# A helical minibinder against glucose-6-phosphate isomerase

The target was glucose-6-phosphate isomerase from Bacillota.

Target sequence: MNEKIEAGFFTVFNRQENILENYDHYEERKLSDMHRYFAAEDIRQQMALANNEVIYRVYKKTAPLIAGELEQAVTVINPGQVNGEFFMTKGHYHINEKCSEVFFTLKGEGLLLLQKGQETKWLEMKPDVITYIPAGWGHRTINTSLSEPFVFIAFWPANAGHNYQKSLDEPFGRRVFFYNGSYIVSKVL

Starting binder: SSELTDEEAEKEVAEVLKDMREALKNASEKQKKHVHIRFSAILLHIASDDPELMEEVIEALEELKQ

Predicted structure:
């Protein structure tokens, strides 16, 4: 049975270390964890075998998985690319399609890629920008720098759930590549 | 974020296609797949707002797969 939170608490974003102090759950995704997410799967495998880099880290403060409770996490996406495609999160849909999400960008620059059905949209994320993810939209975050980490904090309903498999079964209709010193958002053939 | 004129987009497509042909010329079969992935993304982006140029890009990409 889930224990509801009965008292206030705080977390602290540590700007020097890019972590959420008082986190209780840690995840990381390495190149080896990203099977079929990047367009050039063979290059991803080669890179993973040569140096299995961390693509991104997540520092999460958990909550009971019941209505009314909120979760929060700091995500740090490292700079890098796979055959020109920027490092990115796996992307997911909420299992509970009534749940939205909010991101606050802390450092670096990136993109939020949003998809619902056949419609794909994107928003730029820069420090101090607060980004709204509407309920029912799948989302993926991309670090559009090859030199600096991209850092944001997310807040979402604890009962939202994460459907990563749907982002593989219904791939995002756009991918984000490096070109001419900037990013491009291209259709998937 | 800058916008290209139709003429500038046509020129850039031609330059990128030239680079793509050069990359394919020396590529192994595995490398050719990667070249197609990367260059297709670039070309489709450049041509995204120009239906006539898009048709040209699609035809060129089909030809280069042979």
């Amino acid at each position: 049975m889930n224990e509801k939170i009965e008292a206030g608490f705080f977390t602290v974003f540590n700007r020097q270390e890019n972590i959420l102090e008082n986190y209780d759950h840690y995840e990381e995704r390495k190149l080896s964890d990203m099977h079929r997410y990047f367009a050039a799967e063979d290059i991803r495998q080669q890179m993973a075998l040569a140096n299995n880099e961390v693509i991104y880290r997540v520092y999460k403060k958990t909550a009971p998985l019941i209505a009314g409770e909120l979760e929060q996490a700091v995500t740090v996406i490292n700079p890098g690319q796979v055959n020109g495609e920027f490092f990115m999160t796996k992307g997911h849909y909420h299992i509970n399609e009534k749940c939205s999400e909010v991101f606050f960008t802390l450092k670096g620059e990136g993109l939020l890629l949003l998809q619902k059905g056949q419609e794909t949209k994107w928003l730029e994320m820069k420090p101090d920008v607060i980004t709204y993810i509407p309920a029912g939209w799948g989302h993926r975050t991309i670090n559009t720098s090859l030199s600096e980490p991209f850092v944001f904090i997310a807040f979402w309903p604890a009962n939202a759930g994460h459907n990563y498999q749907k982002s593989l079964d219904e791939p995002f209709g756009r991918r984000v590549f490096f070109y001419n010193g900037s990013y491009i958002v291209s259709k998937v053939l | 974020s800058s916008e290209l004129t139709d003429e500038e987009a046509e020129k850039e497509v031609a330059e990128v296609l030239k680079d793509m042909r050069e990359a394919l010329k020396n590529a192994s079969e595995k490398q050719k797949k990667h070249v197609h992935i990367r260059f297709s993304a670039i070309l489709l982006h450049i041509a995204s707002d120009d239906p006539e140029l898009m048709e040209e890009v699609i035809e060129a990409l089909e030809e280069l797969k042979q």

All structures and binding effects described here, however plausible, were computed rather than measured.

## The second and third helices

The first variant combined Lys30Arg and Arg38Lys in the binder's second helix. Lys30 had rested against target Asp42, while Arg38 had touched target Gly84 and hydrogen-bonded to the Phe178 backbone. The pair was predicted to diminish binding, and the starting design remained the incumbent. No reliable binding arrangement emerged. Both changes preserved charge, suggesting that shape or hydrogen-bonding geometry mattered.

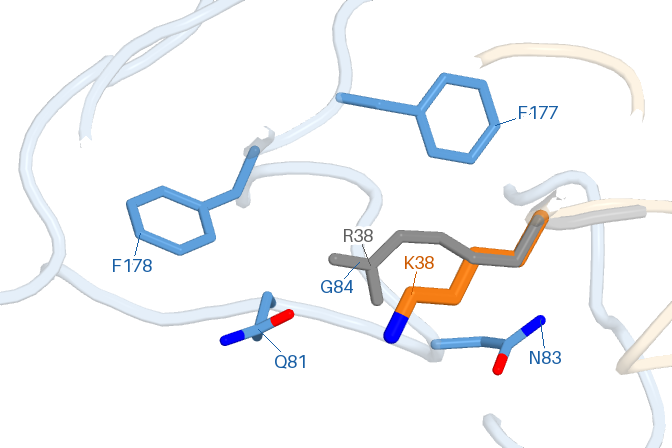
Arg38Lys near target Asn83, Gly84 and Phe178, with the old side chain gray, the new one orange and target residues blue. Here and below, any dashes link polar atoms that lie close in one sampled model; the text counts only contacts that most of the models share.

Leu61Val shortened a third-helix residue that had grazed target Leu189. Predicted binding was reduced, and the change was dropped. The binder's placement became uncertain. So faint a contact hardly explained this, though valine's weaker preference for helices may have contributed.

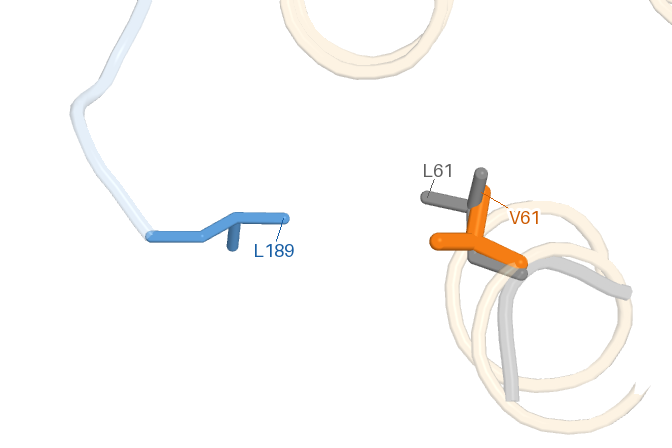
Leu61Val beside target Leu189.

Leu44Ile and His45Trp altered neighbors that had lain against target Leu189 and Ile184, respectively. The modelled interface improved greatly, and this variant became the incumbent. Ile44 kept the Leu189 contact, while Trp45 spread across target Trp122, Ile184, Val185 and Ser186. The broad indole ring probably buried more surface, although neither change was tested alone.

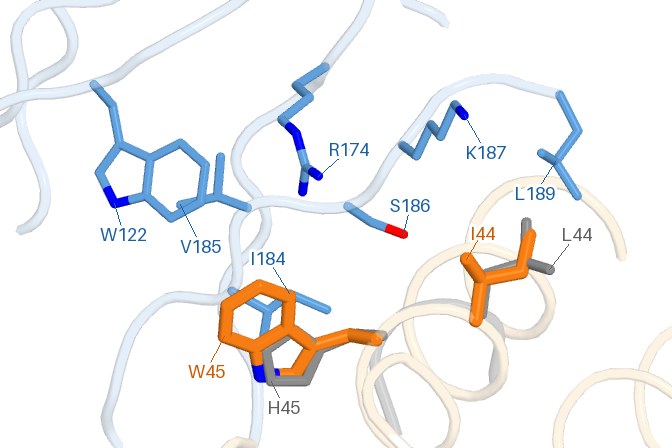
His45Trp and Leu44Ile among target Trp122, Ile184, Val185, Ser186 and Leu189.

## Around target Asn83 and Phe177

Arg38Lys was then tried alone, at a residue that touched target Gly84 in the incumbent. It was predicted to destabilize the complex severely and was discarded. The variant had no dependable docking position. Positive charge was evidently insufficient; arginine's flat guanidinium group may have offered a surface that lysine lacked.

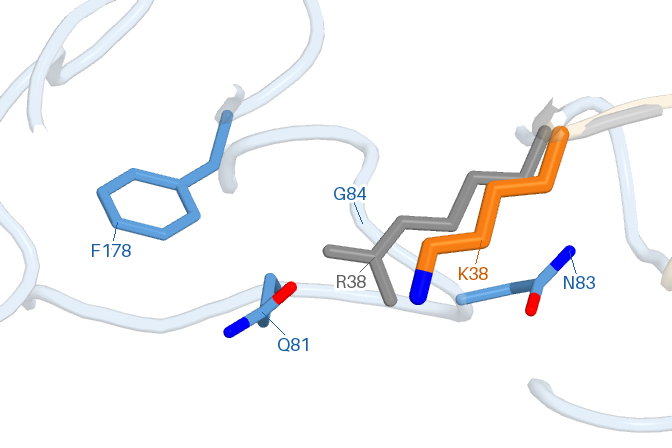
Arg38Lys, overlaid on the earlier pose, near target Asn83, Gly84 and Phe178.

Ile37Val and Ala41Ile came next. Ile37 had covered target Ala39, Ala40 and Phe177, while Ala41 had touched Phe177 and formed a backbone hydrogen bond to target Ser186. Predicted binding fell sharply, so the incumbent stood. Val37 reached only Ala39, whereas Ile41 kept alanine's contacts. Nearby, Arg38 gained target Asn83, Trp45 traded target Val185 for Tyr179, and Ile42 lost target Ile184. Lost coverage at 37, or extra bulk at 41 shifting the helix, could have been responsible.

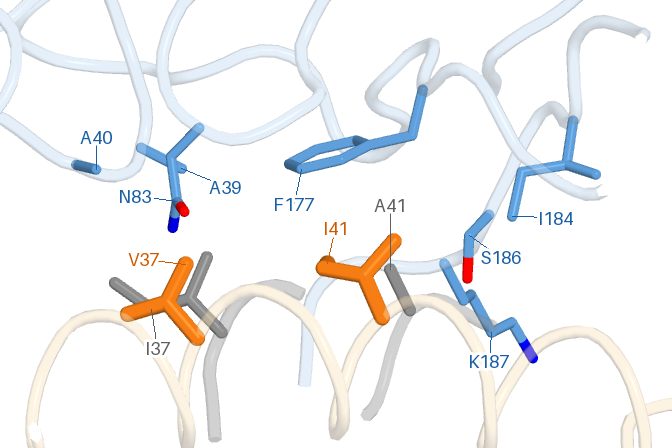
Ala41Ile and Ile37Val beside target Ala39, Ala40, Phe177 and Ser186.

Glu12Asp shortened a first-helix residue that lay against target Tyr179 and hydrogen-bonded to it. Its companion, Ala41Arg, replaced the alanine beside target Phe177 and Ser186. Together they were predicted to be very harmful and were set aside. No convincing complex formed in the model. Aspartate may have fallen short of the tyrosine, or arginine may have crowded a close approach.

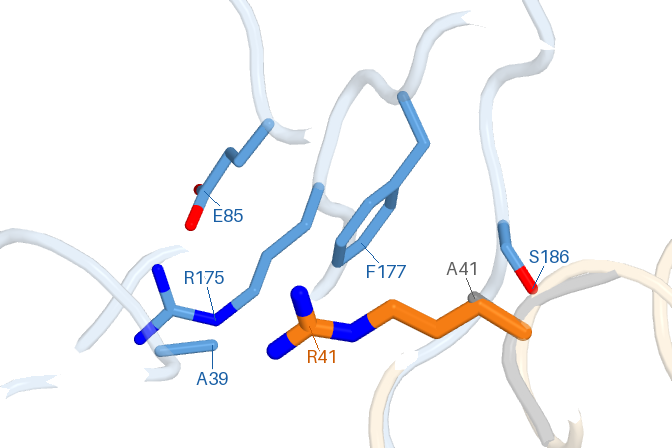
Ala41Arg, overlaid on the earlier pose, near target Phe177 and Ser186.

Another variant joined Val16Met with His34Met. Val16 had only brushed target Tyr179. His34 had nestled against target Asp42 and Ile43, with a hydrogen bond to Asp42 and a backbone one to target Asn83. The modelled interface deteriorated badly, and neither change was kept. The binding geometry was unresolved, but methionine plausibly made a poor substitute for a compact polar ring.

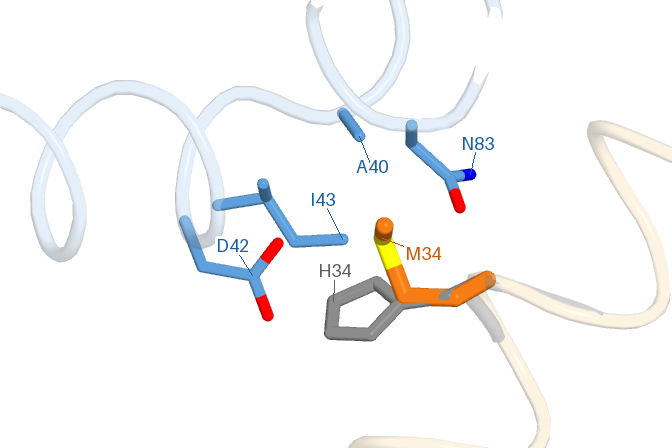
His34Met, overlaid on the earlier pose, near target Asp42, Ile43 and Asn83.

Lys30Arg returned alongside Arg38Asn, at residues that had skimmed target Asp42 and rested on target Gly84, respectively. This was predicted to diminish binding greatly, leaving the incumbent in place. The binder could not be positioned reliably. Asparagine was perhaps too short to cover the Gly84 loop, though Arg30 may have shared responsibility.

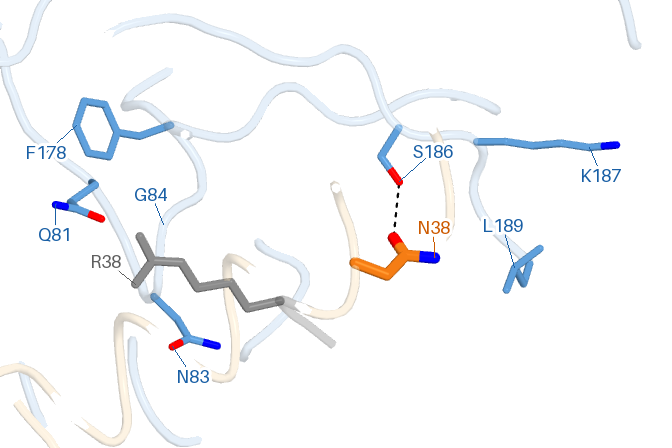
Arg38Asn with target Asn83, Gly84 and Phe178.

Lys33Trp and His34Lys followed. Lys33 had made glancing contact with target Asp42, and His34 had engaged target Asp42, Ile43 and Asn83. Predicted binding was much reduced, and both changes were abandoned. No trustworthy arrangement was found. A bulky ring may have suited the acidic edge poorly, or a flexible lysine may have failed to reproduce histidine's fit.

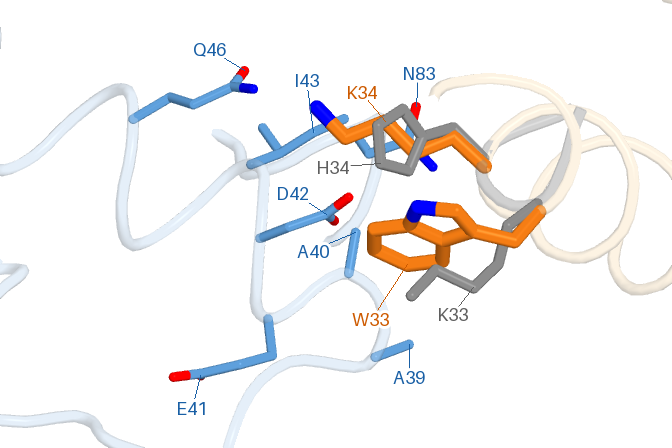
His34Lys and Lys33Trp, overlaid on the earlier pose, near target Asp42, Ile43 and Asn83.

Arg38Tyr placed an aromatic residue where arginine had met target Gly84. The change was predicted to boost binding and entered the incumbent. Tyr38 retained Gly84, added target Phe177 and hydrogen-bonded to the target's Phe178 backbone. Set beside lysine and asparagine, this suggested a preference for a long, flat side chain with a polar tip, with no need for charge.

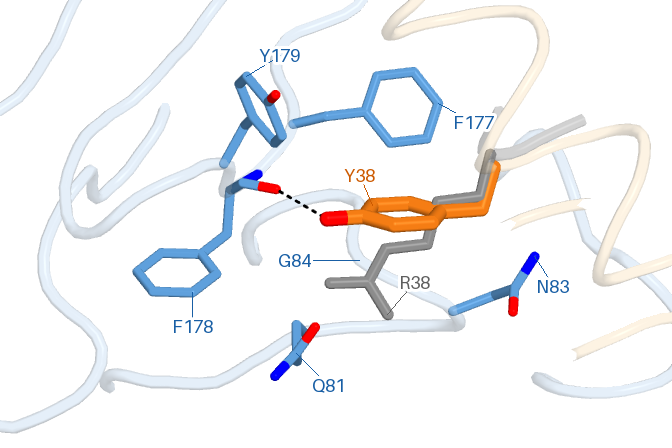
Arg38Tyr beside target Gly84, Phe177 and Phe178.

## The target's Tyr179 strand and the interface margins

Glu12Arg and His34Phe were tested together. Glu12 had touched and hydrogen-bonded to target Tyr179, while His34 had met target Ile43 and bonded through backbone to Asn83. The pair was predicted to be strongly destabilizing and was not retained. Phe34 preserved those contacts and added target Asp42, but Arg12 merely grazed Tyr179. The lost hydrogen bond, or a nonpolar ring beside an aspartate, might have explained the decline.

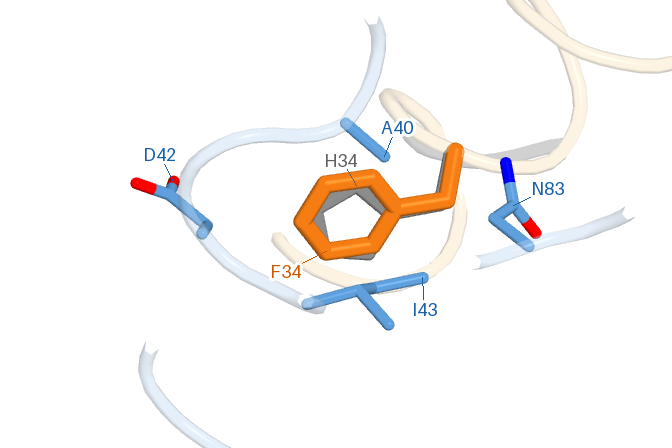
His34Phe near target Asp42, Ile43 and Asn83.

Ile42Leu and Ile44Glu replaced an isoleucine against target Tyr179 and Ile184 and another against target Leu189. The modelled interface deteriorated markedly, so both isoleucines stayed. The variant lacked a well-defined bound position. Putting a carboxylate against leucine was a likely cost, though altered branching at 42 could also have mattered.

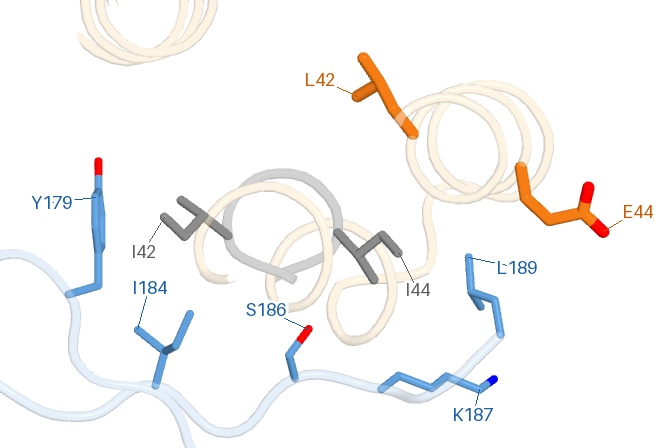
Ile44Glu and Ile42Leu, overlaid on the earlier pose, near target Tyr179, Ile184 and Leu189.

Val16His changed the valine at the fringe of target Tyr179, while Ile44Leu restored the original residue beside target Leu189. Predicted binding dropped steeply, and the incumbent held. Leu44 kept its contact and His16 hydrogen-bonded to Tyr179, but Glu12 lost its own bond to that tyrosine and Ile42 lost target Ile184. Histidine may have displaced a better partner, although the reversion at 44 could not be excluded.

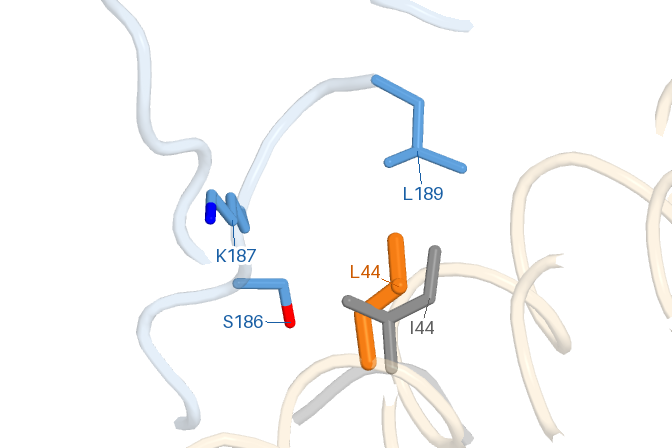
Ile44Leu beside target Ser186, Lys187 and Leu189.

Val35Ile and Ser48Glu altered residues with no persistent target contact. The combination was predicted to be helpful and became the incumbent. Ile35 still made no lasting contact, whereas Glu48 formed a salt bridge with target Arg174. That charge pairing was the likelier cause, but Ile35 might have helped the binder's own fold.

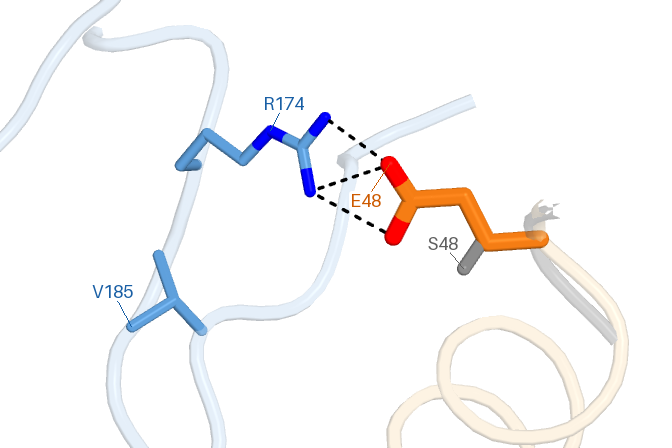
Ser48Glu near target Arg174 and Val185.

Val16Ile and Glu48Pro changed the valine grazing target Tyr179 and the glutamate paired with target Arg174. They were predicted to diminish binding heavily and were discarded. Ile16 remained marginal, and Pro48 had no stable target partner. Tyr38 lost target Asn83, while Trp45 exchanged target Tyr179 for Val185. Besides removing the salt bridge, proline may have distorted the helix.

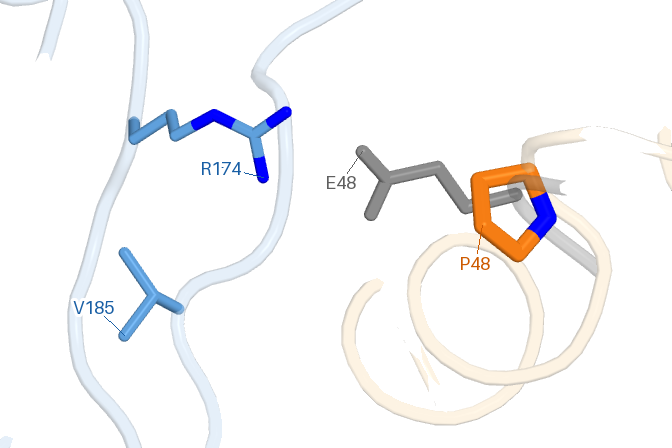
Glu48Pro near target Arg174 and Val185.

His34Leu and Trp45Tyr replaced the histidine beside target Ile43 and Asn83 and the tryptophan across target Tyr179, Ile184 and Ser186. Predicted binding was greatly reduced, and the incumbent was kept. Neither new residue held a target contact, and Tyr38 lost target Asn83 and Phe177. Weakening separate anchors together probably unseated the helix, though their shares could not be separated.

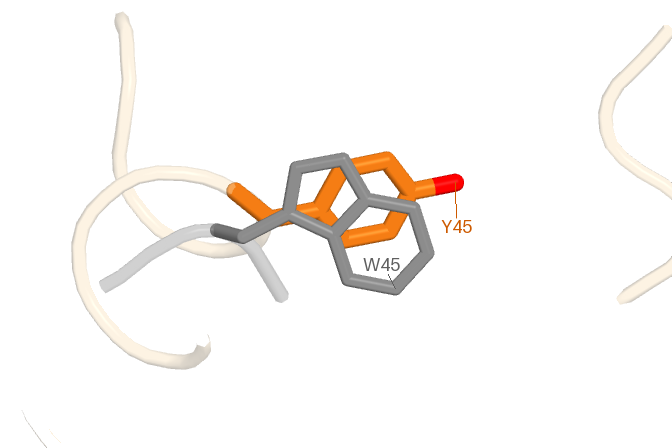
Trp45Tyr, with the old binder overlaid on the new pose and no target residue close enough to draw.

## The assembled interface

The best design carried Val35Ile, Arg38Tyr, Leu44Ile, His45Trp and Ser48Glu. Its predicted binding was greatly improved over the start, and its interface was modelled with confidence.

Final binder: SSELTDEEAEKEVAEVLKDMREALKNASEKQKKHIHIYFSAILIWIAEDDPELMEEVIEALEELKQ

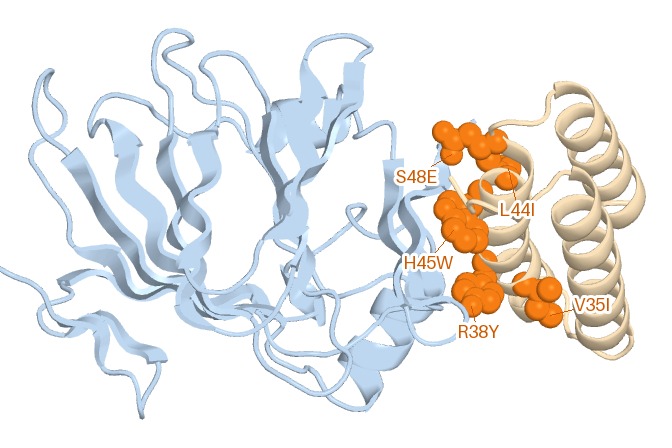
The whole final complex, with the target pale blue, the binder pale orange and side chains differing from the start as orange spheres.

The predictions favored a helix presenting aromatic and aliphatic side chains to the target's strands. Binder position 45 suited a broad tryptophan over target Tyr179, Ile184 and Ser186. Position 38 suited tyrosine, which covered target Asn83, Gly84 and Phe177 while bonding to the Phe178 backbone. Isoleucines at 37, 42 and 44 met target Ala39 and Ala40, Tyr179, and Lys187 and Leu189, respectively, with binder Ile58 also against Leu189. Small Ala41 sat close to target Phe177 and Ser186.

Around this core, the favored design paired binder Glu12 with target Tyr179, Lys33 with target Asp42, His34 with target Ile43 and Asn83, and Glu48 with target Arg174.

The predictions argued most directly against lysine at 38 and valine at 61. On the weaker evidence of paired changes, they also disfavored replacing binder Glu12 or His34, enlarging Val16 or Ala41, shrinking Ile37 or Trp45, and placing an acid at 44 or proline at 48.